# Side-chain swaps in a minibinder against a DUF4087 protein

The target is a DUF4087 domain-containing protein from Pseudomonadota.

Target sequence: MGKSVLYKRCASASASTASGDKSAAGQAENRCGWLVNPTPGNWWLVDKDAMWVFATQGNAEGAVAAGMDKLPDFDPTQYVNSNGNYGYGCACVKLITDPATRTVKSITGGKTLPLATCRKDKSLPAESKL

Starting minibinder: MTKEELLKKIEEVAKEFEKAGVDKEKVEKFYIMAKNAVENGKPSNYKLDKFYIMMLEKLPKKEMKKLSEKFMELDRIEIEYFKAQQ

Predicted structure:
């Protein structure tokens, strides 16, 4: 029971011809960091590795991550309104990425974290840089 | 710009989503959320924004682009409206 869920994914053997990215971005990843919505239509997660883009309004026409409704809603005390009613919070998001473009294909789940969690994480940019 | 003009624009954008094939229940929720924000004097927030983007996800790419442009126009109009209230 315990090992059956992940062992086939870890093998990655099905990427025999590198059928383009399947081997790199085929499984959901749990990434934690700043979930940022600084202006309408612009969404990304900034974690220790990169800025992972869910949506933009000018640079990636028609590029929209599936499952945006699975992004968590924040407790108002754990969300920073850096631009009117827009801003950022701390979250973990389960997502499928395209690593070559650092974009998100789909979102399969997520949860909020206290702001303090991201604030204490030295691998993340300071809030002033968001 | 007037409150009436903004409310009319919200209705027009909602109808465009419905014409594009978005589920009527989702379109109604979008409309109610956007209208209530304006009537309560509160600008849109991230919850409406992620809902709008969720409505795009299953549409053909051409429709996504068209509707994204409609929503961004609505956002610009909303910004102008609330600035004029100051």
């Amino acid at each position: 029971m315990g090992k059956s869920v992940l062992y086939k994914r870890c093998a990655s053997a099905s990427a025999s011809t590198a059928s383009g990215d399947k081997s790199a971005a085929g499984q959901a990843e749990n990434r934690c960091g700043w979930l940022v919505n600084p202006t309408p239509g612009n969404w990304w997660l900034v974690d220790k590795d990169a800025m992972w883009v869910f949506a933009t309004q000018g640079n990636a026409e028609g590029a929209v991550a599936a499952g945006m409704d699975k992004l968590p809603d924040f407790d108002p005390t754990q969300y920073v309104n850096s631009n009117g009613n827009y801003g950022y919070g701390c979250a973990c998001v389960k997502l499928i990425t395209d690593p070559a473009t650092r974009t998100v294909k789909s979102i399969t789940g997520g949860k909020t974290l206290p702001l303090a969690t991201c604030r204490k994480d030295k691998s993340l940019p300071a809030e002033s840089k968001l | 710009m007037t409150k009436e003009e903004l409310l009319k624009k919200i209705e027009e954008v909602a109808k465009e989503f419905e014409k594009a094939g978005v589920d009527k229940e989702k379109v109604e929720k979008f409309y109610i959320m956007a209208k209530n924000a304006v009537e309560n004097g509160k600008p849109s927030n991230y919850k409406l924004d992620k809902f709008y983007i969720m409505m795009l996800e299953k549409l053909p790419k051409k429709e996504m682009k068209k509707l994204s442009e409609k929503f961004m126009e609505l956002d610009r109009i909303e910004i102008e409206y609330f600035k004029a209230q100051q």

All structures and binding outcomes here are computer predictions, not measurements.

1. Q: The binder's loop residue P43 hydrogen-bonds through its backbone to target N85. Does P43F reduce predicted affinity? A: Yes, it does, so the starting design remains the running best. The phenylalanine rests against N85, but the hydrogen bond is gone, as is one from binder Y46 to target F74. Proline's rigidity may keep this stretch aligned.

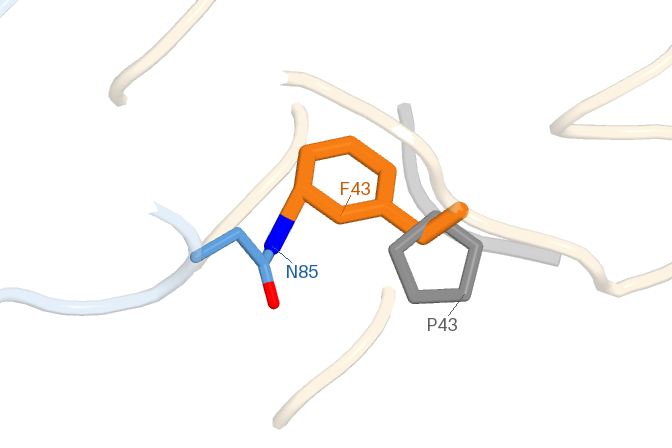
P43F beside target N85, with the old binder laid onto the new pose; close-ups show the old side chain gray, the new one orange and target residues blue. These views use one predicted model apiece and draw its polar contacts as dashes; only those that persist from model to model count as bonds in the text.

2. Q: E57, on binder helix 3, lies against target A66. With E57F, is the binder expected to hold on any differently? A: Yes, it loses much of its predicted hold. The ring meets target G62 and A65 instead. This loop of small residues probably suits a flexible polar partner better than a bulky aromatic one.

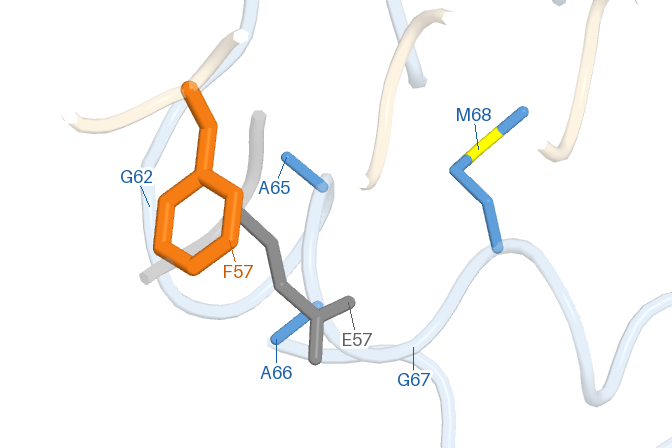
E57F with target G62, A65, A66, G67 and M68.

3. Q: D49, on binder helix 3, hydrogen-bonds to target N37, W43 and the G41 backbone, and touches P40 and Y86. Does D49L hurt modelled binding? A: Yes, badly. The variant cannot be placed reliably on the target, probably because leucine's side chain can make none of those hydrogen bonds.

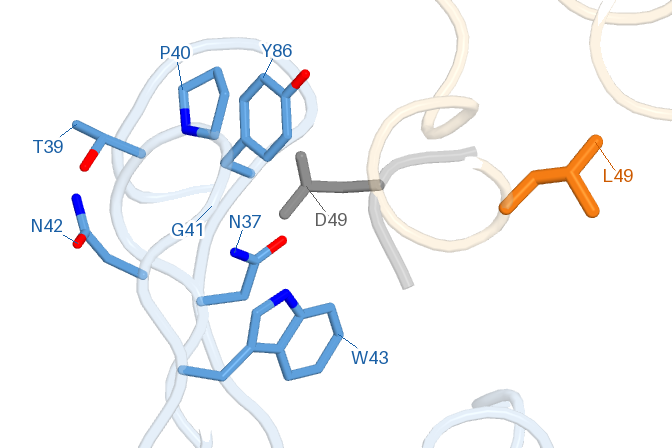
D49L laid onto the earlier design's pose, with target N37, P40, G41, W43 and Y86.

4. Q: D49Q puts a polar amide into that same network. Does this variant gain or lose predicted affinity against the running best? A: It loses a great deal. Glutamine hydrogen-bonds to target Y86 but gives up N37, G41 and W43. Taken with leucine, this suggests the site needs aspartate's short reach, its carboxylate, or both.

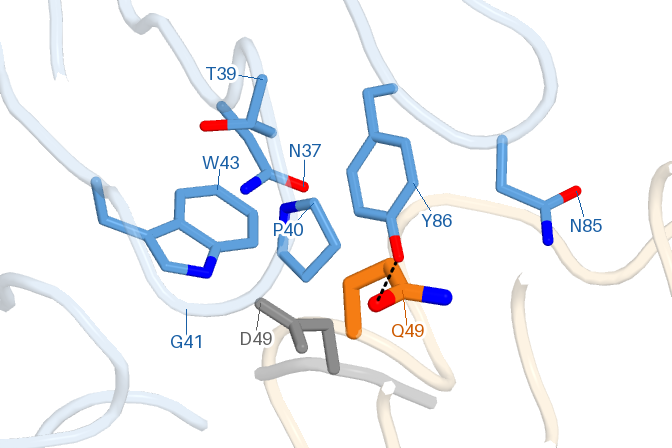
D49Q among target N37, G41, W43, N85 and Y86.

5. Q: K50, on binder helix 3, lies along target W43, M68 and L71, hydrogen-bonds to the L71 backbone and forms a salt bridge with D73. Does K50L improve predicted binding, or is it a liability? A: It's a severe liability, and no dependable pose emerges. Leucine offers hydrocarbon but lacks the charged tip that likely anchors lysine here.

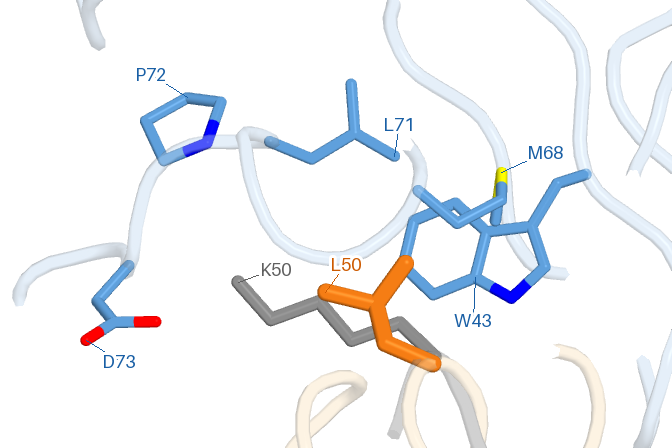
K50L with target W43, M68, L71, P72 and D73.

6. Q: K47, also on binder helix 3, touches target D73. Would trading the running best for the K47I variant improve our design? A: No, it's a large predicted setback. Isoleucine still touches D73, so the likely loss is lysine's attraction to that acid, even without a salt bridge.

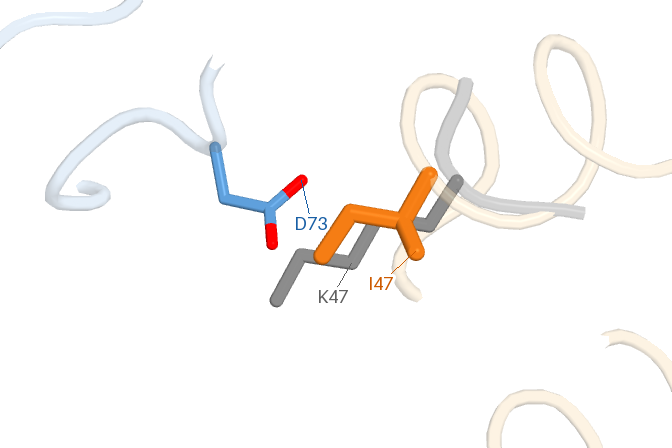
K47I beside target D73.

7. Q: S68, on binder helix 4, only grazes target Q57. Does S68D reduce predicted affinity? A: Probably, so serine stays. Aspartate just brushes target G58, and such faint contacts offer no clear explanation.

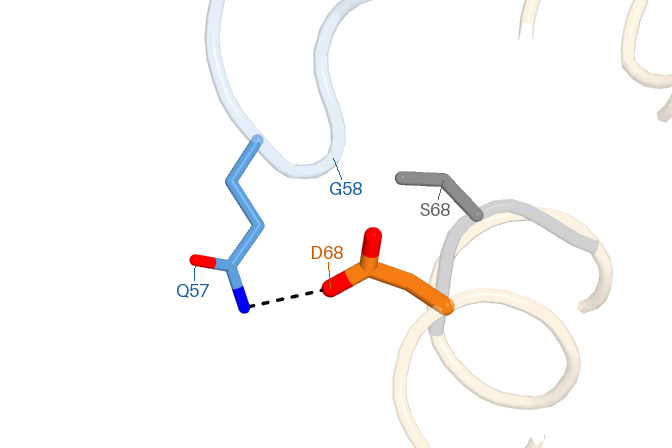
S68D near target Q57 and G58.

8. Q: The binder's loop residue N45 rests against target N85. If we swap in N45D, does the modelled hold change? A: Yes, it gets better, and this variant becomes the running best. Aspartate still rests against N85. The added charge may matter, but the contacts don't show how.

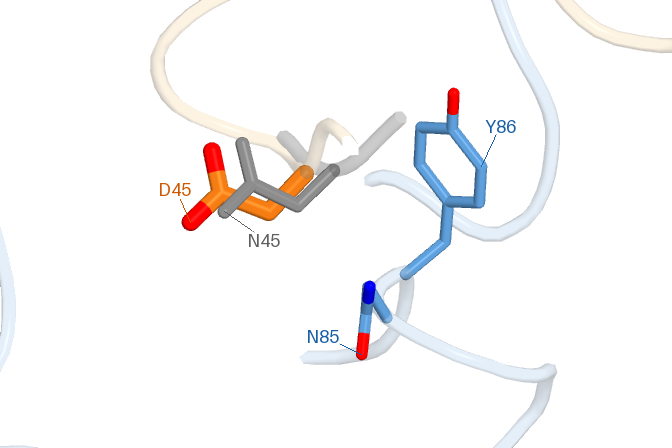
N45D with target N85 and Y86.

9. Q: With D45 in place, binder E57 touches target A66 and hydrogen-bonds to the G67 backbone. Does E57F hurt in this setting? A: Yes, predicted binding suffers greatly. The ring again meets target G62 and A65, and its inability to replace that hydrogen bond may add to a poor fit.

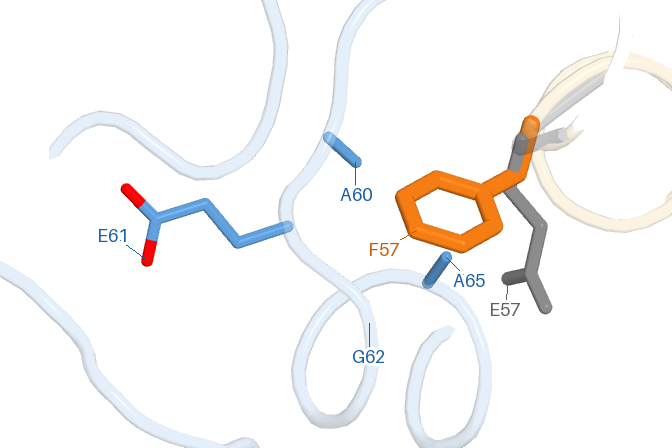
E57F near target A60, E61, G62 and A65, with the old binder laid onto the new pose.

10. Q: M54, on binder helix 3, leans on target D69. Does the M54K variant gain or lose computed affinity? A: It loses heavily, although lysine keeps the contact and adds a salt bridge to D69. Perhaps that pairing cannot repay the cost of stripping water from the charges.

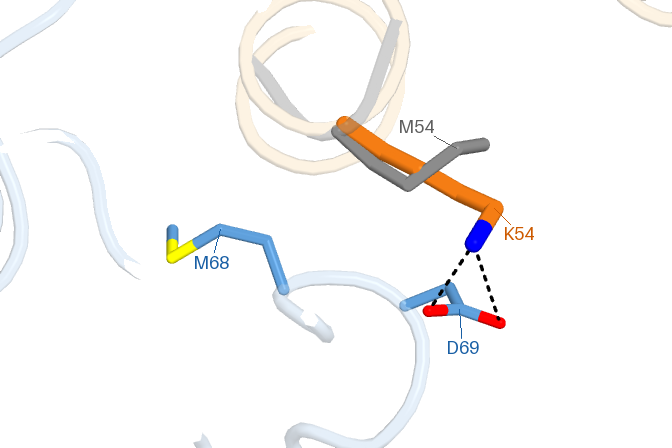
M54K beside target M68 and D69.

11. Q: M64, on binder helix 4, scarcely reaches target V64. Is M64K a help or a liability? A: It improves predicted binding and joins N45D in the running best. Lysine skims target N59, A60, G62, A63 and V64. These light contacts settle little, but a charged side chain may suit this fringe of the interface, near the target's acidic E61.

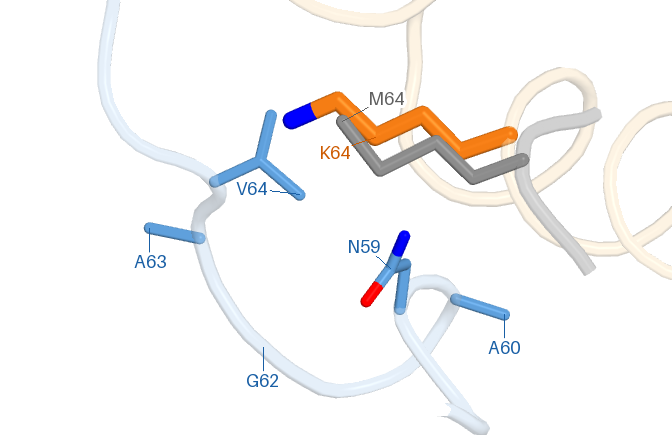
M64K with target N59, A60, G62, A63 and V64.

12. Q: Binder E57 still meets target A66 and the G67 backbone. Would E57F improve the running best now that it carries K64? A: No, it's a major predicted setback. Phenylalanine touches target G62, A65 and A66. The same result in three backgrounds suggests that packing a ring here cannot substitute for glutamate's polar end.

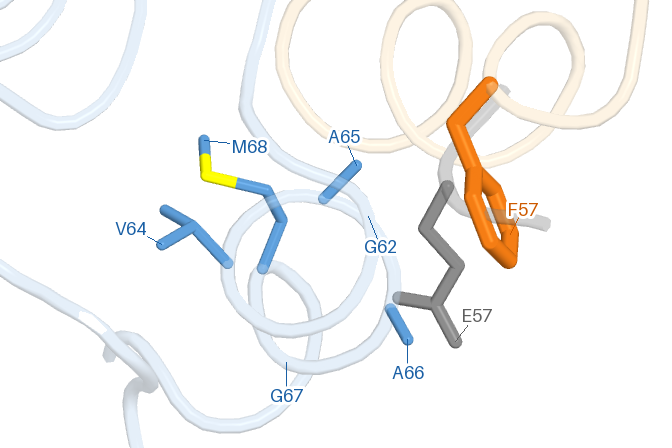
E57F with target G62 and V64 through M68.

13. Q: Binder D45 sits against target N85. Does restoring asparagine with D45N reduce predicted affinity? A: Yes, it does, and D45 stays. The N85 contact persists, so contacts still give no reason, but the preference for aspartate holds with either methionine or lysine at binder position 64.

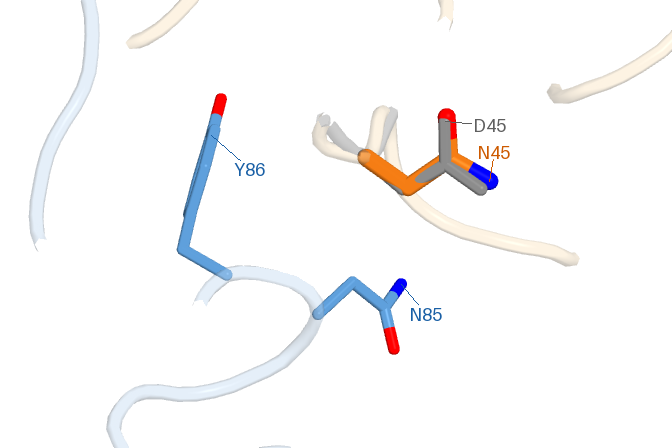
D45N with target N85 and Y86.

14. Q: Y46, on binder helix 3, nestles among target N37, W43, D73, F74 and Y79 and hydrogen-bonds to the F74 backbone. Does Y46R change the binder's expected hold? A: Yes, it weakens sharply. Arginine keeps W43 and Y79 and bonds to the target's N85 backbone, but loses the other partners. This largely aromatic pocket seems to need tyrosine's ring and hydroxyl.

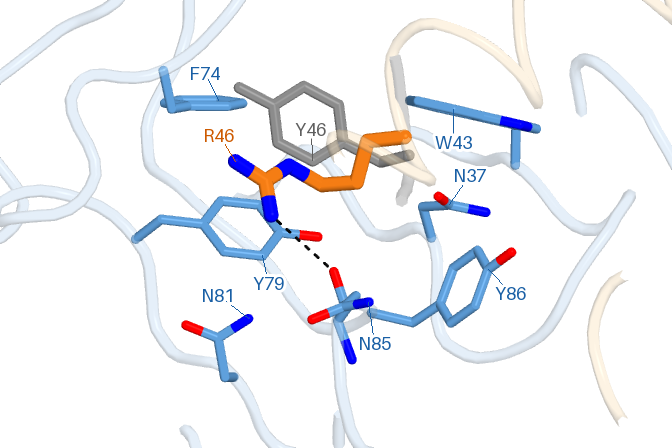
Y46R among target N37, W43, F74, Y79 and N85.

15. Q: Binder K47 still touches target D73. Does K47I hurt when made alongside D45 and K64? A: Yes, modelled binding suffers severely. Isoleucine again keeps the contact without the charge, which supports an electrostatic role for lysine. Binder E57 also loses its hydrogen bond to target G67.

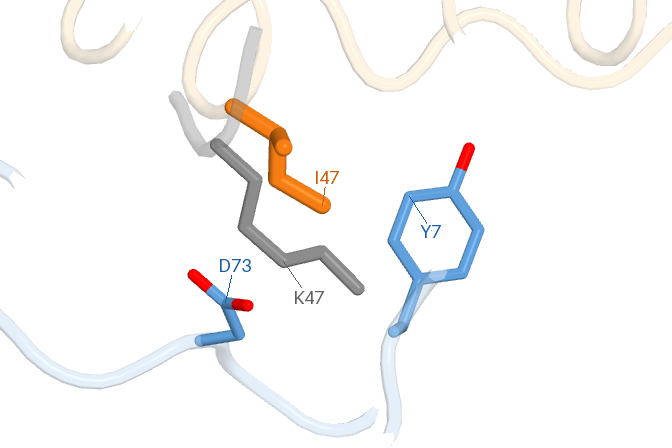
K47I near target Y7 and D73, with the old binder laid onto the new pose.

16. Q: K61, on binder helix 4, lies against target A60 and E61. Does the K61R variant gain or lose predicted affinity? A: Neither; it is about the same, and lysine stays. Arginine touches only E61, so either positive side chain may serve beside this acid.

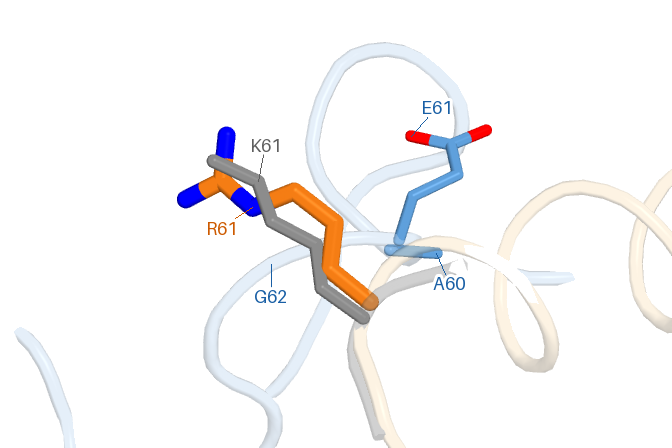
K61R with target A60, E61 and G62.

17. Q: I32, on binder helix 2, has no consistent contact with the target. Does I32N improve predicted binding, or is it a liability? A: Neither; it's essentially neutral and is not kept. Asparagine finds no lasting partner either, presumably because the position lies outside the interface.

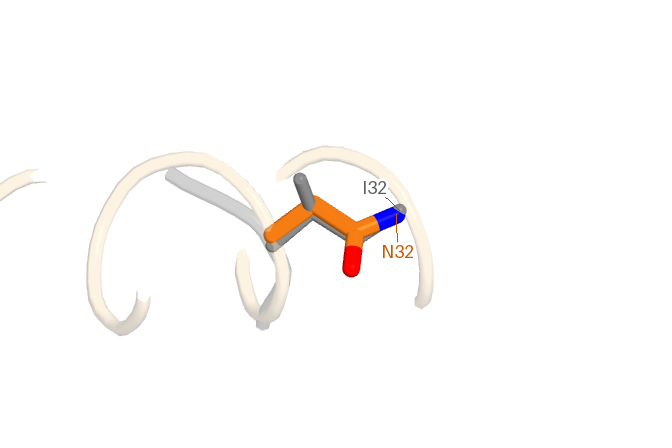
I32N, with no target residue close enough to draw.

The best design overall carries N45D and M64K, and is predicted to bind far better than the starting design.

Final sequence: MTKEELLKKIEEVAKEFEKAGVDKEKVEKFYIMAKNAVENGKPSDYKLDKFYIMMLEKLPKKEKKKLSEKFMELDRIEIEYFKAQQ

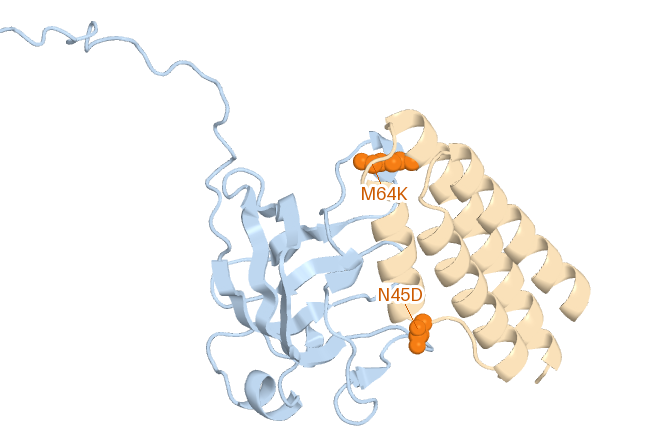
The final complex, with the target pale blue, the binder pale orange and the side chains changed by N45D and M64K as orange spheres.

So what does this target want from a binder? The predictions favor an interface carried by binder helix 3. That means tyrosine at 46 for the target's aromatic pocket, aspartate at 49 for target N37, G41 and W43, and lysines at 47 and 50 beside target D73. It also means methionine at 54 against target D69 and glutamate at 57 along the target's A66–G67 loop. Binder I53 adds nonpolar packing on target W43, A55, V64 and M68, though no swap tests it.

Around that core, the predictions favor binder proline at 43, aspartate at 45 and lysine at 64, and accept lysine or arginine at 61. They disfavor hydrophobic replacements at 47, 49, 50 and 57, glutamine at 49, arginine at 46, phenylalanine at 43 and probably aspartate at 68. They also argue against lysine at 54, even though it forms a salt bridge.